The target was a single-stranded DNA-binding protein from Actinomycetes.

Target sequence: MAGETTLTLAGNLVDDPELRFTPAGHAVAKFRVASTPRTFDKQTNEWKDGDSLFLTVSCWRKLAENVAESLKRGARVIVTGRLTQRSYDDREGVKRTVYEIEADDVAASLQRATAHITKAGRDNGAQQQAQQWSSQQNEAWNTGPGY

Starting nanobody, numbered sequentially along the chain: QVQLQESGGGLVQAGGSLRLSCAASGGTSNIYSMAWFRQAPGKAREFAAGILWSSGITDYEDSVKGRFTISRDNAKNTMYLQMNSLKPEDTAVYYCAAELYEGAYLSSPRESDLYWGKGTQVTVSS

Co-folded model of the target and the binder:
């Protein structure tokens, strides 16, 4: 992995992740993240928002499925991955440049939310077992002492 | 290694229907997704419809949306494409493709990550 620009970005989903197939036949989930830095203004003694950074995040394969199942518009996330740039001509012949992240991981931020974690399965049988496992775990925590 | 065999192609009049099947065998326990591609004479092969194997989530190219329905039967390791309201421009060789879990985790997928069937001809006459 040479020459890649890696980054970590925290922000909020602008839209729900959408699972699609690319023209090459691979499942992808895409969503936009808005990252709005805050700076302390000594003159007002208050924190203020800076300009927002909007980046499209692409998640592939199993990460894509988990993201699409787990996250919705407004969720705060932390994304790690590689920054890429893409250019194309739109319908009117205007050249457009977009910046995207190819995610290595997408994590829900617990800064302002709580989460229940369900282990992801490889197939229908694994999903069924994971659901049973989660139910037993929740019951044990609610009723008994840990060991 | 997974092997894919398409069937169900043929000649049909415009407005008609066909159902394609793709049977998967050999190493099928790791199927992550399957898709139908098509290649019209003199054109590049293009994605038509895809399905995630475990969840059943589907996606379609705009030109077939509403007319084609992809489905699967996990127990038989078989994917289907129900093609309704067929048009002459749907004439193509239809290919089944599969992606396995063993290449499907974090990074962007490569073209070599797909396994392909041999194709089945669909011809829609005016």
């Amino acid at each position: 992995m040479a020459g890649e620009t890696t980054l970590t970005l925290a922000g909020n989903l602008v839209d729900d992740p959408e699972l699609r197939f690319t023209p090459a036949g691979h499942a992808v989930a895409k969503f936009r993240v808005a990252s709005t830095p805050r700076t302390f203004d000594k003159q007002t003694n208050e924190w203020k928002d800076g300009d927002s950074l909007f980046l499209t995040v692409s998640c592939w394969r199993k990460l894509a499925e988990n993201v699409a199942e787990s996250l919705k518009r407004g969720a705060r996330v932390i994304v790690t991955g590689r920054l890429t740039q893409r250019s194309y001509d739109d319908r009117e012949g205007v050249k457009r440049t977009v910046y995207e992240i190819e995610a290595d991981d997408v994590a829900a931020s617990l800064q302002r939310a709580t989460a229940h974690i369900t282990k992801a399965g490889r197939d229908n049988g694994a999903q069924q077992q994971a659901q049973q496992w989660s139910s037993q775990q929740n019951e044990a925590w609610n009723t008994g002492p840990g060991y | 290694q997974v092997q894919l065999q398409e069937s169900g192609g043929g000649l049909v009049q415009a407005g008609g229907s066909l159902r394609l099947s793709c049977a998967a065998s050999g190493g099928t326990s790791n199927i992550y997704s399957m898709a139908w591609f098509r290649q019209a004479p003199g054109k590049a092969r293009e994605f038509a419809a895809g399905i995630l194997w475990s969840s059943g989530i589907t996606d379609y190219e705009d030109s077939v949306k509403g007319r084609f329905t992809i489905s699967r039967d996990n127990a038989k390791n078989t994917m289907y494409l129900q093609m309704n309201s067929l048009k002459p421009e749907d004439t193509a060789v239809y290919y089944c493709a599969a992606e396995l879990y063993e290449g499907a985790y974090l990074s962007s997928p490569r073209e070599s990550d797909l396994y392909w069937g041999k194709g089945t001809q669909v011809t829609v006459s005016s």

Every structure and binding outcome here was predicted by computation, and none has been measured.

## Tyr101 to Glu

The first mutant changed the binder's Tyr101, in CDR3, to Glu. The tyrosine had only grazed Lys62, on a target helix. The bottom line was improved predicted binding, and this mutant became the incumbent. Glu101 lay against Lys62 and formed a salt bridge with it, so the gain probably came from turning a marginal contact into a pair of opposite charges.

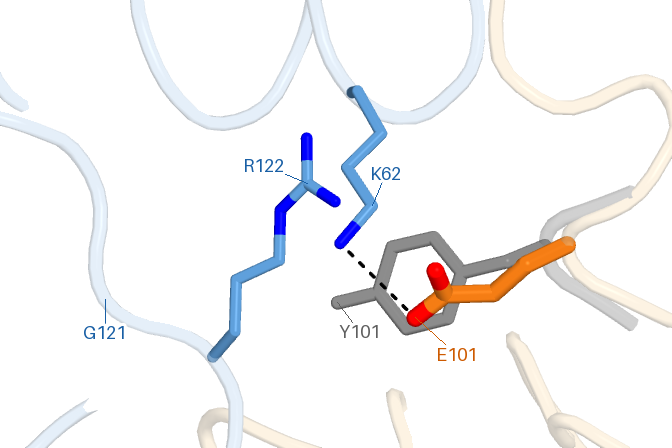
Tyr101 to Glu near the target's Lys62, Gly121 and Arg122, with the old side chain gray, the new one orange and target residues blue. The close-ups each come from a single predicted structure, whose polar contacts are dashed; the text goes by what most predictions agree on, which may be fewer bonds.

## Ser33 to Gly

In CDR1, Ser33 rested against the target's Phe21 and was replaced by Gly. Predicted binding went down, so the serine stayed. Gly33 made no lasting contact, although the binder's Leu52 picked up the target's Ala27. Even a small side chain seemed useful beside that aromatic ring, and glycine may also have loosened the loop.

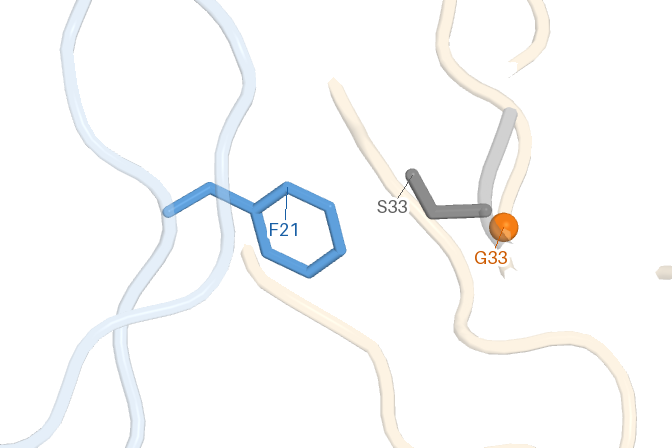
Ser33 to Gly beside the target's Phe21.

## Glu101 to Arg

The next mutant reversed the charge of the binder's Glu101, the partner of target Lys62, by changing it to Arg. Predicted binding moved in neither direction, and Glu was retained. Arg101 found a salt bridge of its own, with the target's Asp123. One ion pair may simply have replaced another, which suggested that the Lys62 pairing was not essential.

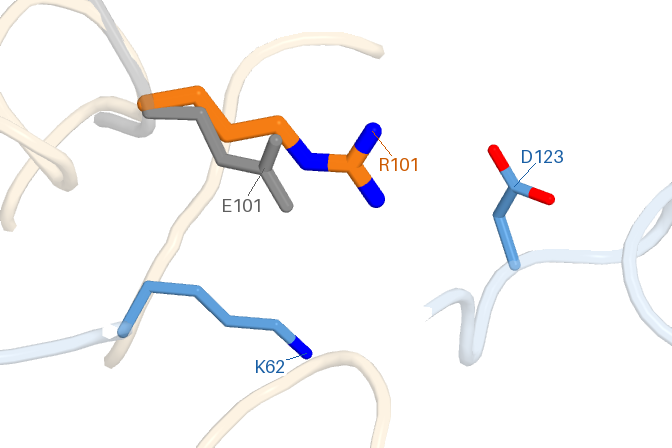
Glu101 to Arg with the target's Lys62 and Asp123.

## Tyr32 to Glu

Tyr32 in CDR1 was changed to Glu. It had lain against the target's Arg61, Lys62 and Glu65, hydrogen bonding to Glu65 and the Arg61 backbone. Predicted affinity was essentially unchanged, and the incumbent stood.

Glu32 formed a salt bridge with Arg61, while the binder's Ser55 took up hydrogen bonding to Glu65. Meanwhile, the binder's Glu101 lost its salt bridge and its Phe47 left the target's Gly25. Gains and losses apparently cancelled.

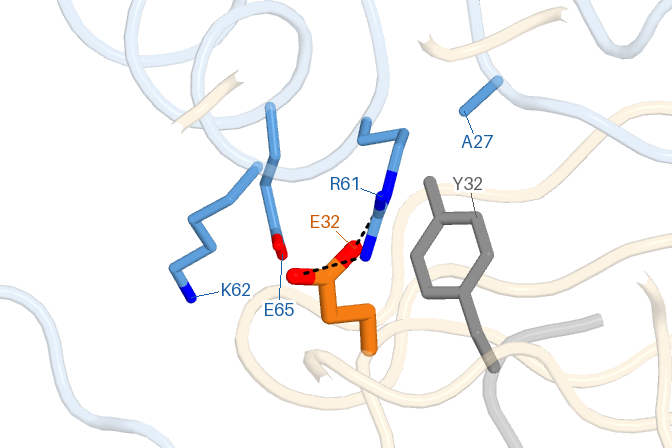
Tyr32 to Glu among the target's Ala27, Arg61, Lys62 and Glu65.

## Leu114 to Pro

Late in CDR3, Leu114 sat against His26 on a target strand, and this mutant replaced it with Pro. The binder was now predicted to bind far less readily, and the substitution was dropped. Pro114 had no stable contact, and new backbone hydrogen bonds from the binder's Leu106 and Ser108 to target Arg61 did not compensate. Losing the His26 contact probably hurt, and proline's constrained backbone may have distorted the loop.

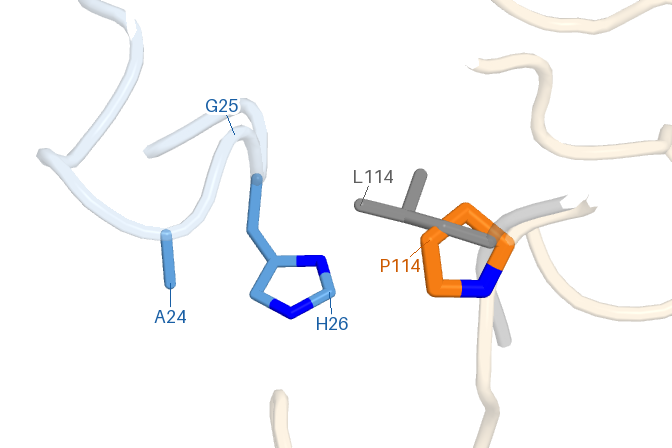
Leu114 to Pro near the target's Ala24, Gly25 and His26.

## Leu114 to Phe

The same leucine, back against the target's His26, was then changed to Phe. The result was poorer predicted binding, so Leu remained.

Phe114 touched both Gly25 and His26, but other contacts suffered. The binder's Ser33 left Phe21, its Phe37 left Gly25, and its Tyr32 lost the hydrogen bond to Glu65. The binder's Lys65 also came near the target's like-charged Arg20. The larger ring seemed to make room for itself at its neighbours' expense.

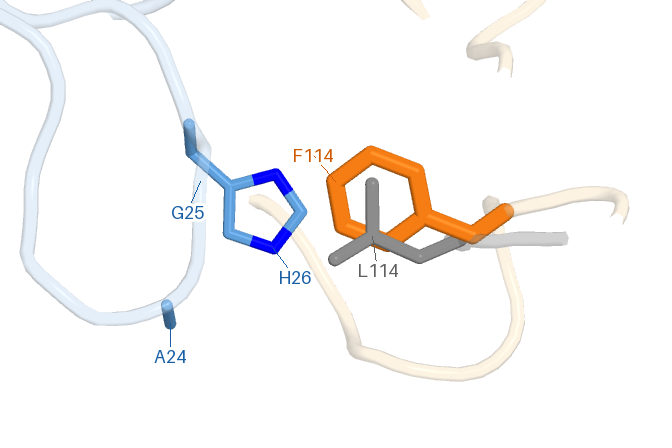
Leu114 to Phe near the target's Ala24, Gly25 and His26.

## Leu106 to Gln

Leu106 in CDR3, which only brushed the target's Trp60 and Arg61, became Gln. Predicted binding stayed put, and so did the incumbent. Gln106 hydrogen bonded to Arg61 through its backbone, something that needs no particular side chain. Neither the hydrophobic nor the polar residue appeared to contribute much here.

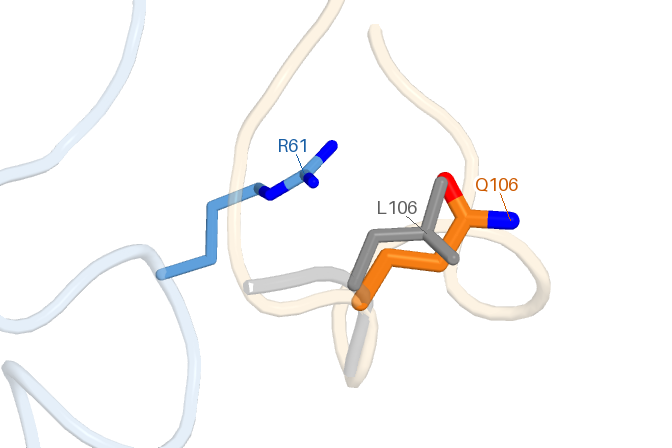
Leu106 to Gln beside the target's Arg61.

## Ser107 to Ala

Next along CDR3, Ser107 was changed to Ala. The serine had hydrogen bonded to the target's Arg82 and, through its own backbone, to Trp60. The prediction showed no real shift up or down, and Ser was kept. Ala107 made only glancing contact with the target's Trp60, Arg82, Ala103 and Asp104. The lost bonds may have been worth little, as often happens when water can take their place.

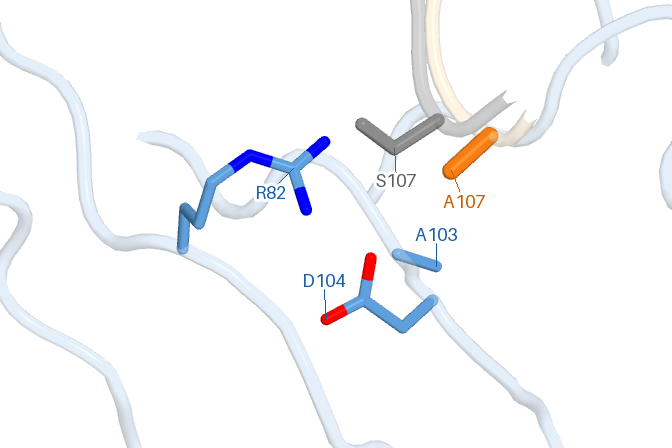
Ser107 to Ala with the target's Arg82, Ala103 and Asp104.

## Ala104 to Ser

The binder's Ala104, in CDR3, leaned on the target's Lys62 and was changed to Ser. Predicted affinity was reduced, and the mutant was set aside. Ser104 held no consistent contact, and the binder's Tyr32 no longer lay against target Glu65. A plain methyl group may have suited the lysine's hydrocarbon stem better than a hydroxyl, which is costly to strip of water.

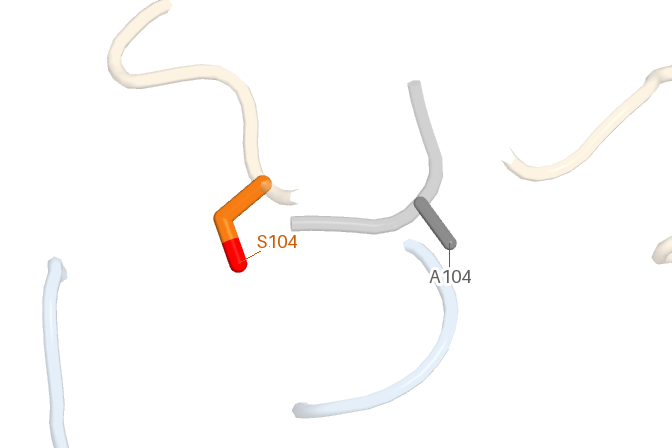
Ala104 to Ser, with the old binder laid onto the new pose and no target residue close enough to be drawn.

## Asp59 to Gln

In CDR2, Asp59 was replaced by Gln. The aspartate had nestled against Arg20 and Phe21 on a target strand, forming a salt bridge with Arg20 and a hydrogen bond to the Phe21 backbone. This binder was expected to engage the target far less readily, and it went no further.

Gln59 still touched both residues and kept the hydrogen bond, but the salt bridge was gone, and the binder's Phe47 slipped off target Gly25. With so much preserved, the missing negative charge was the likeliest cause.

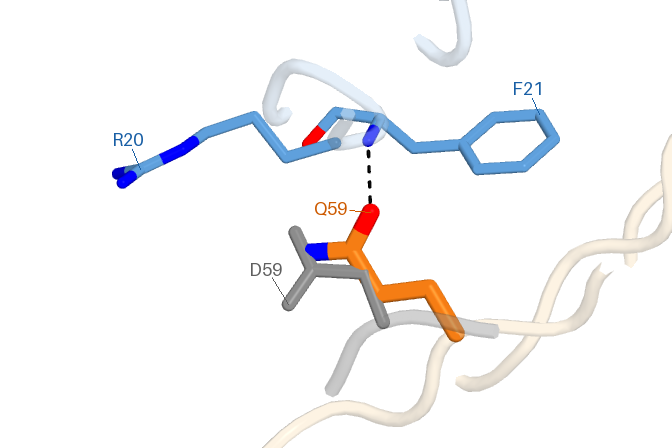
Asp59 to Gln against the target's Arg20 and Phe21.

## Ser107 to Asn

The binder's Ser107, with its hydrogen bonds to target Trp60 and Arg82, was this time changed to Asn. On balance, predicted binding was unaffected, and the incumbent held. Asn107 kept the backbone bond to Trp60 and touched the target's Asp104, but lacked the bond to Arg82. As with alanine, that bond appeared dispensable.

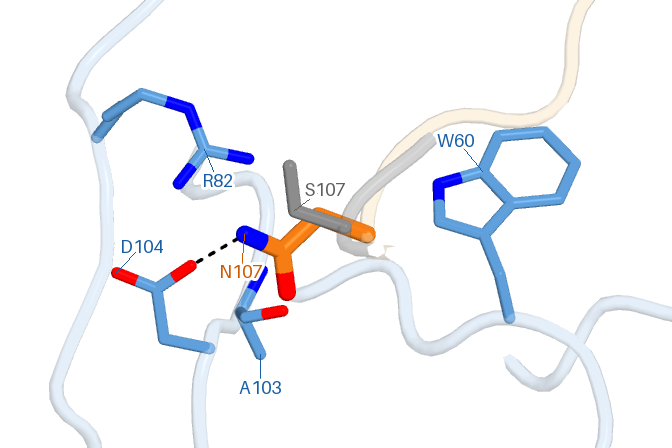
Ser107 to Asn with the target's Trp60, Arg82, Ala103 and Asp104.

## Ser55 to Arg

Ser55 in CDR2, which scarcely reached the target's Glu65, became Arg. Binding stayed about where it was in the prediction, so the substitution was not adopted. Yet Arg55 lay against Glu65 and formed salt bridges with both Glu65 and the target's Glu69. The contacts alone did not explain the lack of gain, though the cost of desolvating and ordering a long, charged side chain may have offset them.

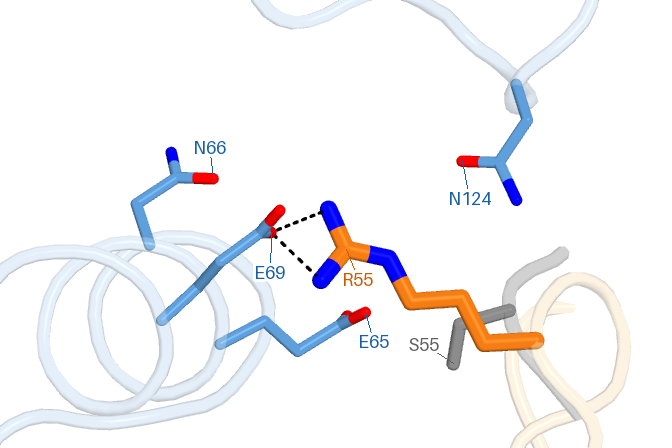
Ser55 to Arg near the target's Glu65, Asn66, Glu69 and Asn124.

## Asp59 to Ser

This mutant returned to the binder's Asp59, which held target Arg20 and the Phe21 backbone, and changed it to Ser. The predicted direction was steeply downward, and Asp stayed. Ser59 still touched Phe21 but made neither the salt bridge nor the hydrogen bond. A longer and a shorter neutral residue had now both fared much worse, strengthening the case for a negative charge facing Arg20.

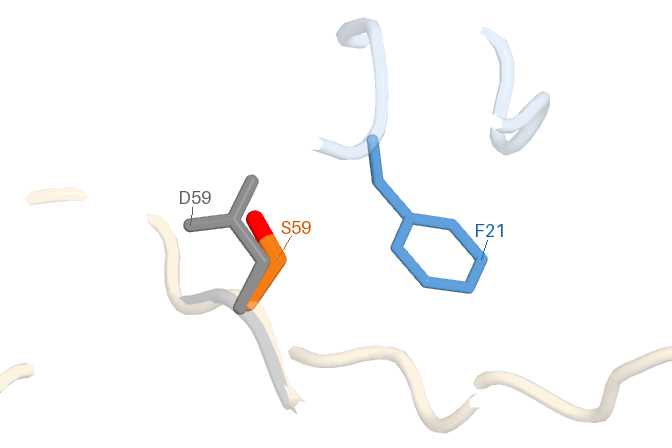
Asp59 to Ser beside the target's Phe21, with the old binder laid onto the new pose.

## Pro109 to Met

Pro109 in CDR3 fitted against the target's His26, Trp60 and Arg61, and was replaced by Met. Computed affinity fell, so proline was retained. Met109 gave up that packing and made just a backbone hydrogen bond to Arg61. Proline's compact ring probably matched the neighbouring aromatic surfaces, and steadied the loop, in a way that flexible methionine could not.

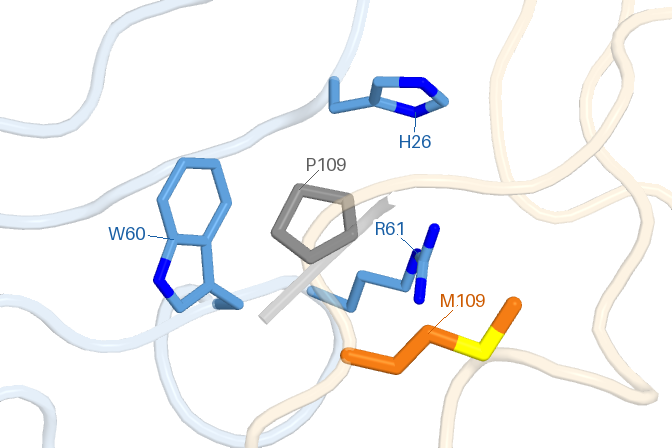
Pro109 to Met among the target's His26, Trp60 and Arg61.

## Glu99 to Tyr

At the start of CDR3, Glu99 was changed to Tyr. It had hydrogen bonded to the target's His26 and lain against Arg61, forming a salt bridge with it. The mutant was predicted to bind much less readily and was discarded. Tyr99 touched both residues and hydrogen bonded to Arg61, but lost the salt bridge and the His26 bond. A bulky, neutral ring was apparently a poor stand-in for a carboxylate serving both partners.

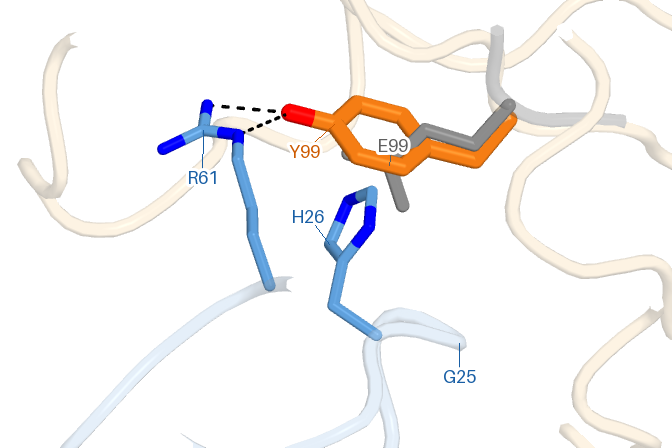
Glu99 to Tyr with the target's Gly25, His26 and Arg61.

## Leu114 to Tyr

The binder's Leu114, in contact with target His26, was next changed to Tyr. It came down to poorer predicted binding, and Leu stayed in place.

Tyr114 lay against Gly25 and His26 and added a hydrogen bond to the Gly25 backbone. As with Phe, however, the binder's Ser33 and Phe37 lost their contacts with Phe21 and Gly25, and its Lys65 approached target Arg20. The repeated pattern suggested that an aromatic ring here shifted how the binder sat.

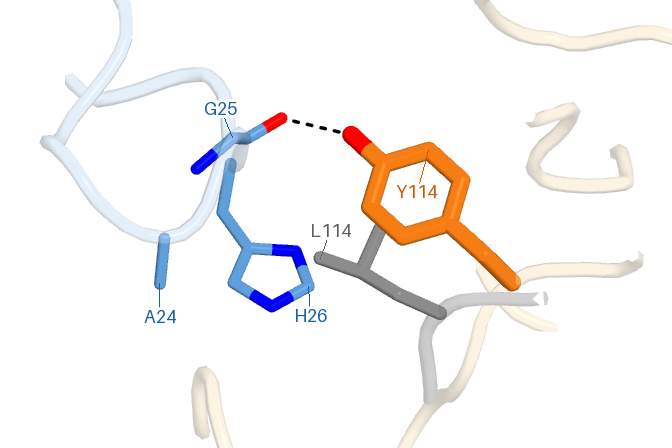
Leu114 to Tyr near the target's Ala24, Gly25 and His26.

## Gly103 to Asn

The binder's Gly103, in CDR3, hardly touched the target's Arg61 and was changed to Asn. Predicted binding went up, and this mutant became the incumbent.

Asn103 itself still only skimmed Arg61. The binder's Leu106 gained a backbone hydrogen bond to that arginine, while its Phe47 lost contact with target Gly25. That bond had appeared before without any benefit, so the contacts did not fully explain the gain. Replacing a flexible glycine may have helped settle the loop.

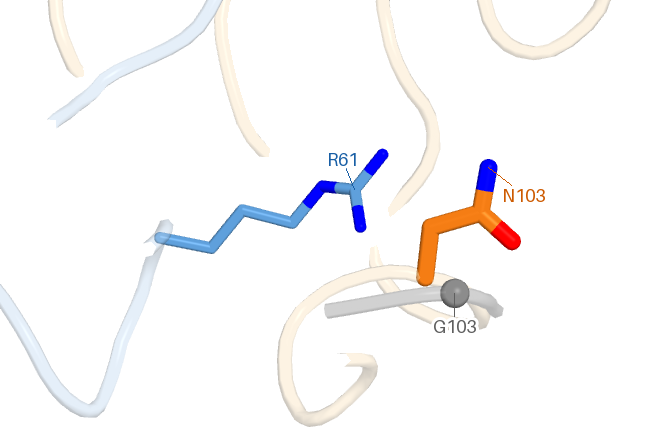
Gly103 to Asn beside the target's Arg61.

The best design overall therefore carried two substitutions, Tyr101 to Glu and Gly103 to Asn. It was predicted to bind far better than the starting nanobody, with moderate confidence in the modelled interface.

Final sequence: QVQLQESGGGLVQAGGSLRLSCAASGGTSNIYSMAWFRQAPGKAREFAAGILWSSGITDYEDSVKGRFTISRDNAKNTMYLQMNSLKPEDTAVYYCAAELEENAYLSSPRESDLYWGKGTQVTVSS

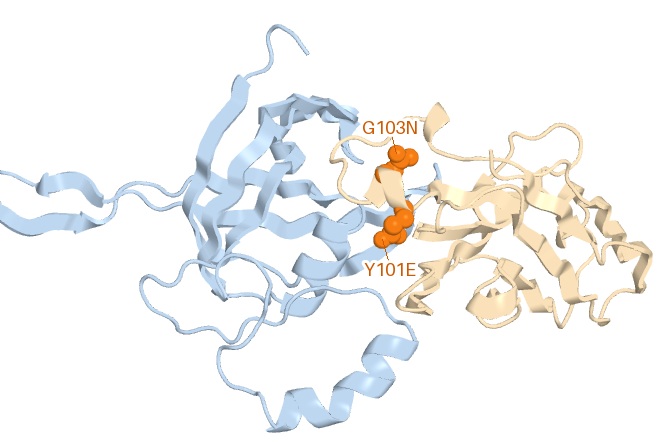
The whole final complex, with the target pale blue, the binder pale orange and the side chains that differ from the start shown as orange spheres.

So what did this target want? Above all, the predictions favored acidic binder residues facing its arginines: Asp59 against Arg20, and Glu99 against Arg61 and His26. They also favored small or moderately sized side chains that fitted closely, with the binder's Ser33 on Phe21, Ala104 by Lys62, Pro109 on His26 and Trp60, and Leu114 on His26. The binder's Phe37, Phe47, Leu52 and Ile57 supplied further packing along the target's Leu19 to Gly25 stretch, though they were never varied.

Within CDR3, the predictions preferred Asn to Gly at 103 and a charged residue to Tyr at 101, although Glu101 kept no steady contact in the final model. Binder positions 32, 55, 106 and 107 tolerated the substitutions tried without benefiting. The changes to avoid were neutralizing Asp59 or Glu99, putting proline or an aromatic ring at 114, and disturbing the close fits at 33, 104 and 109. Extra hydrogen bonds or salt bridges did not by themselves raise predicted affinity.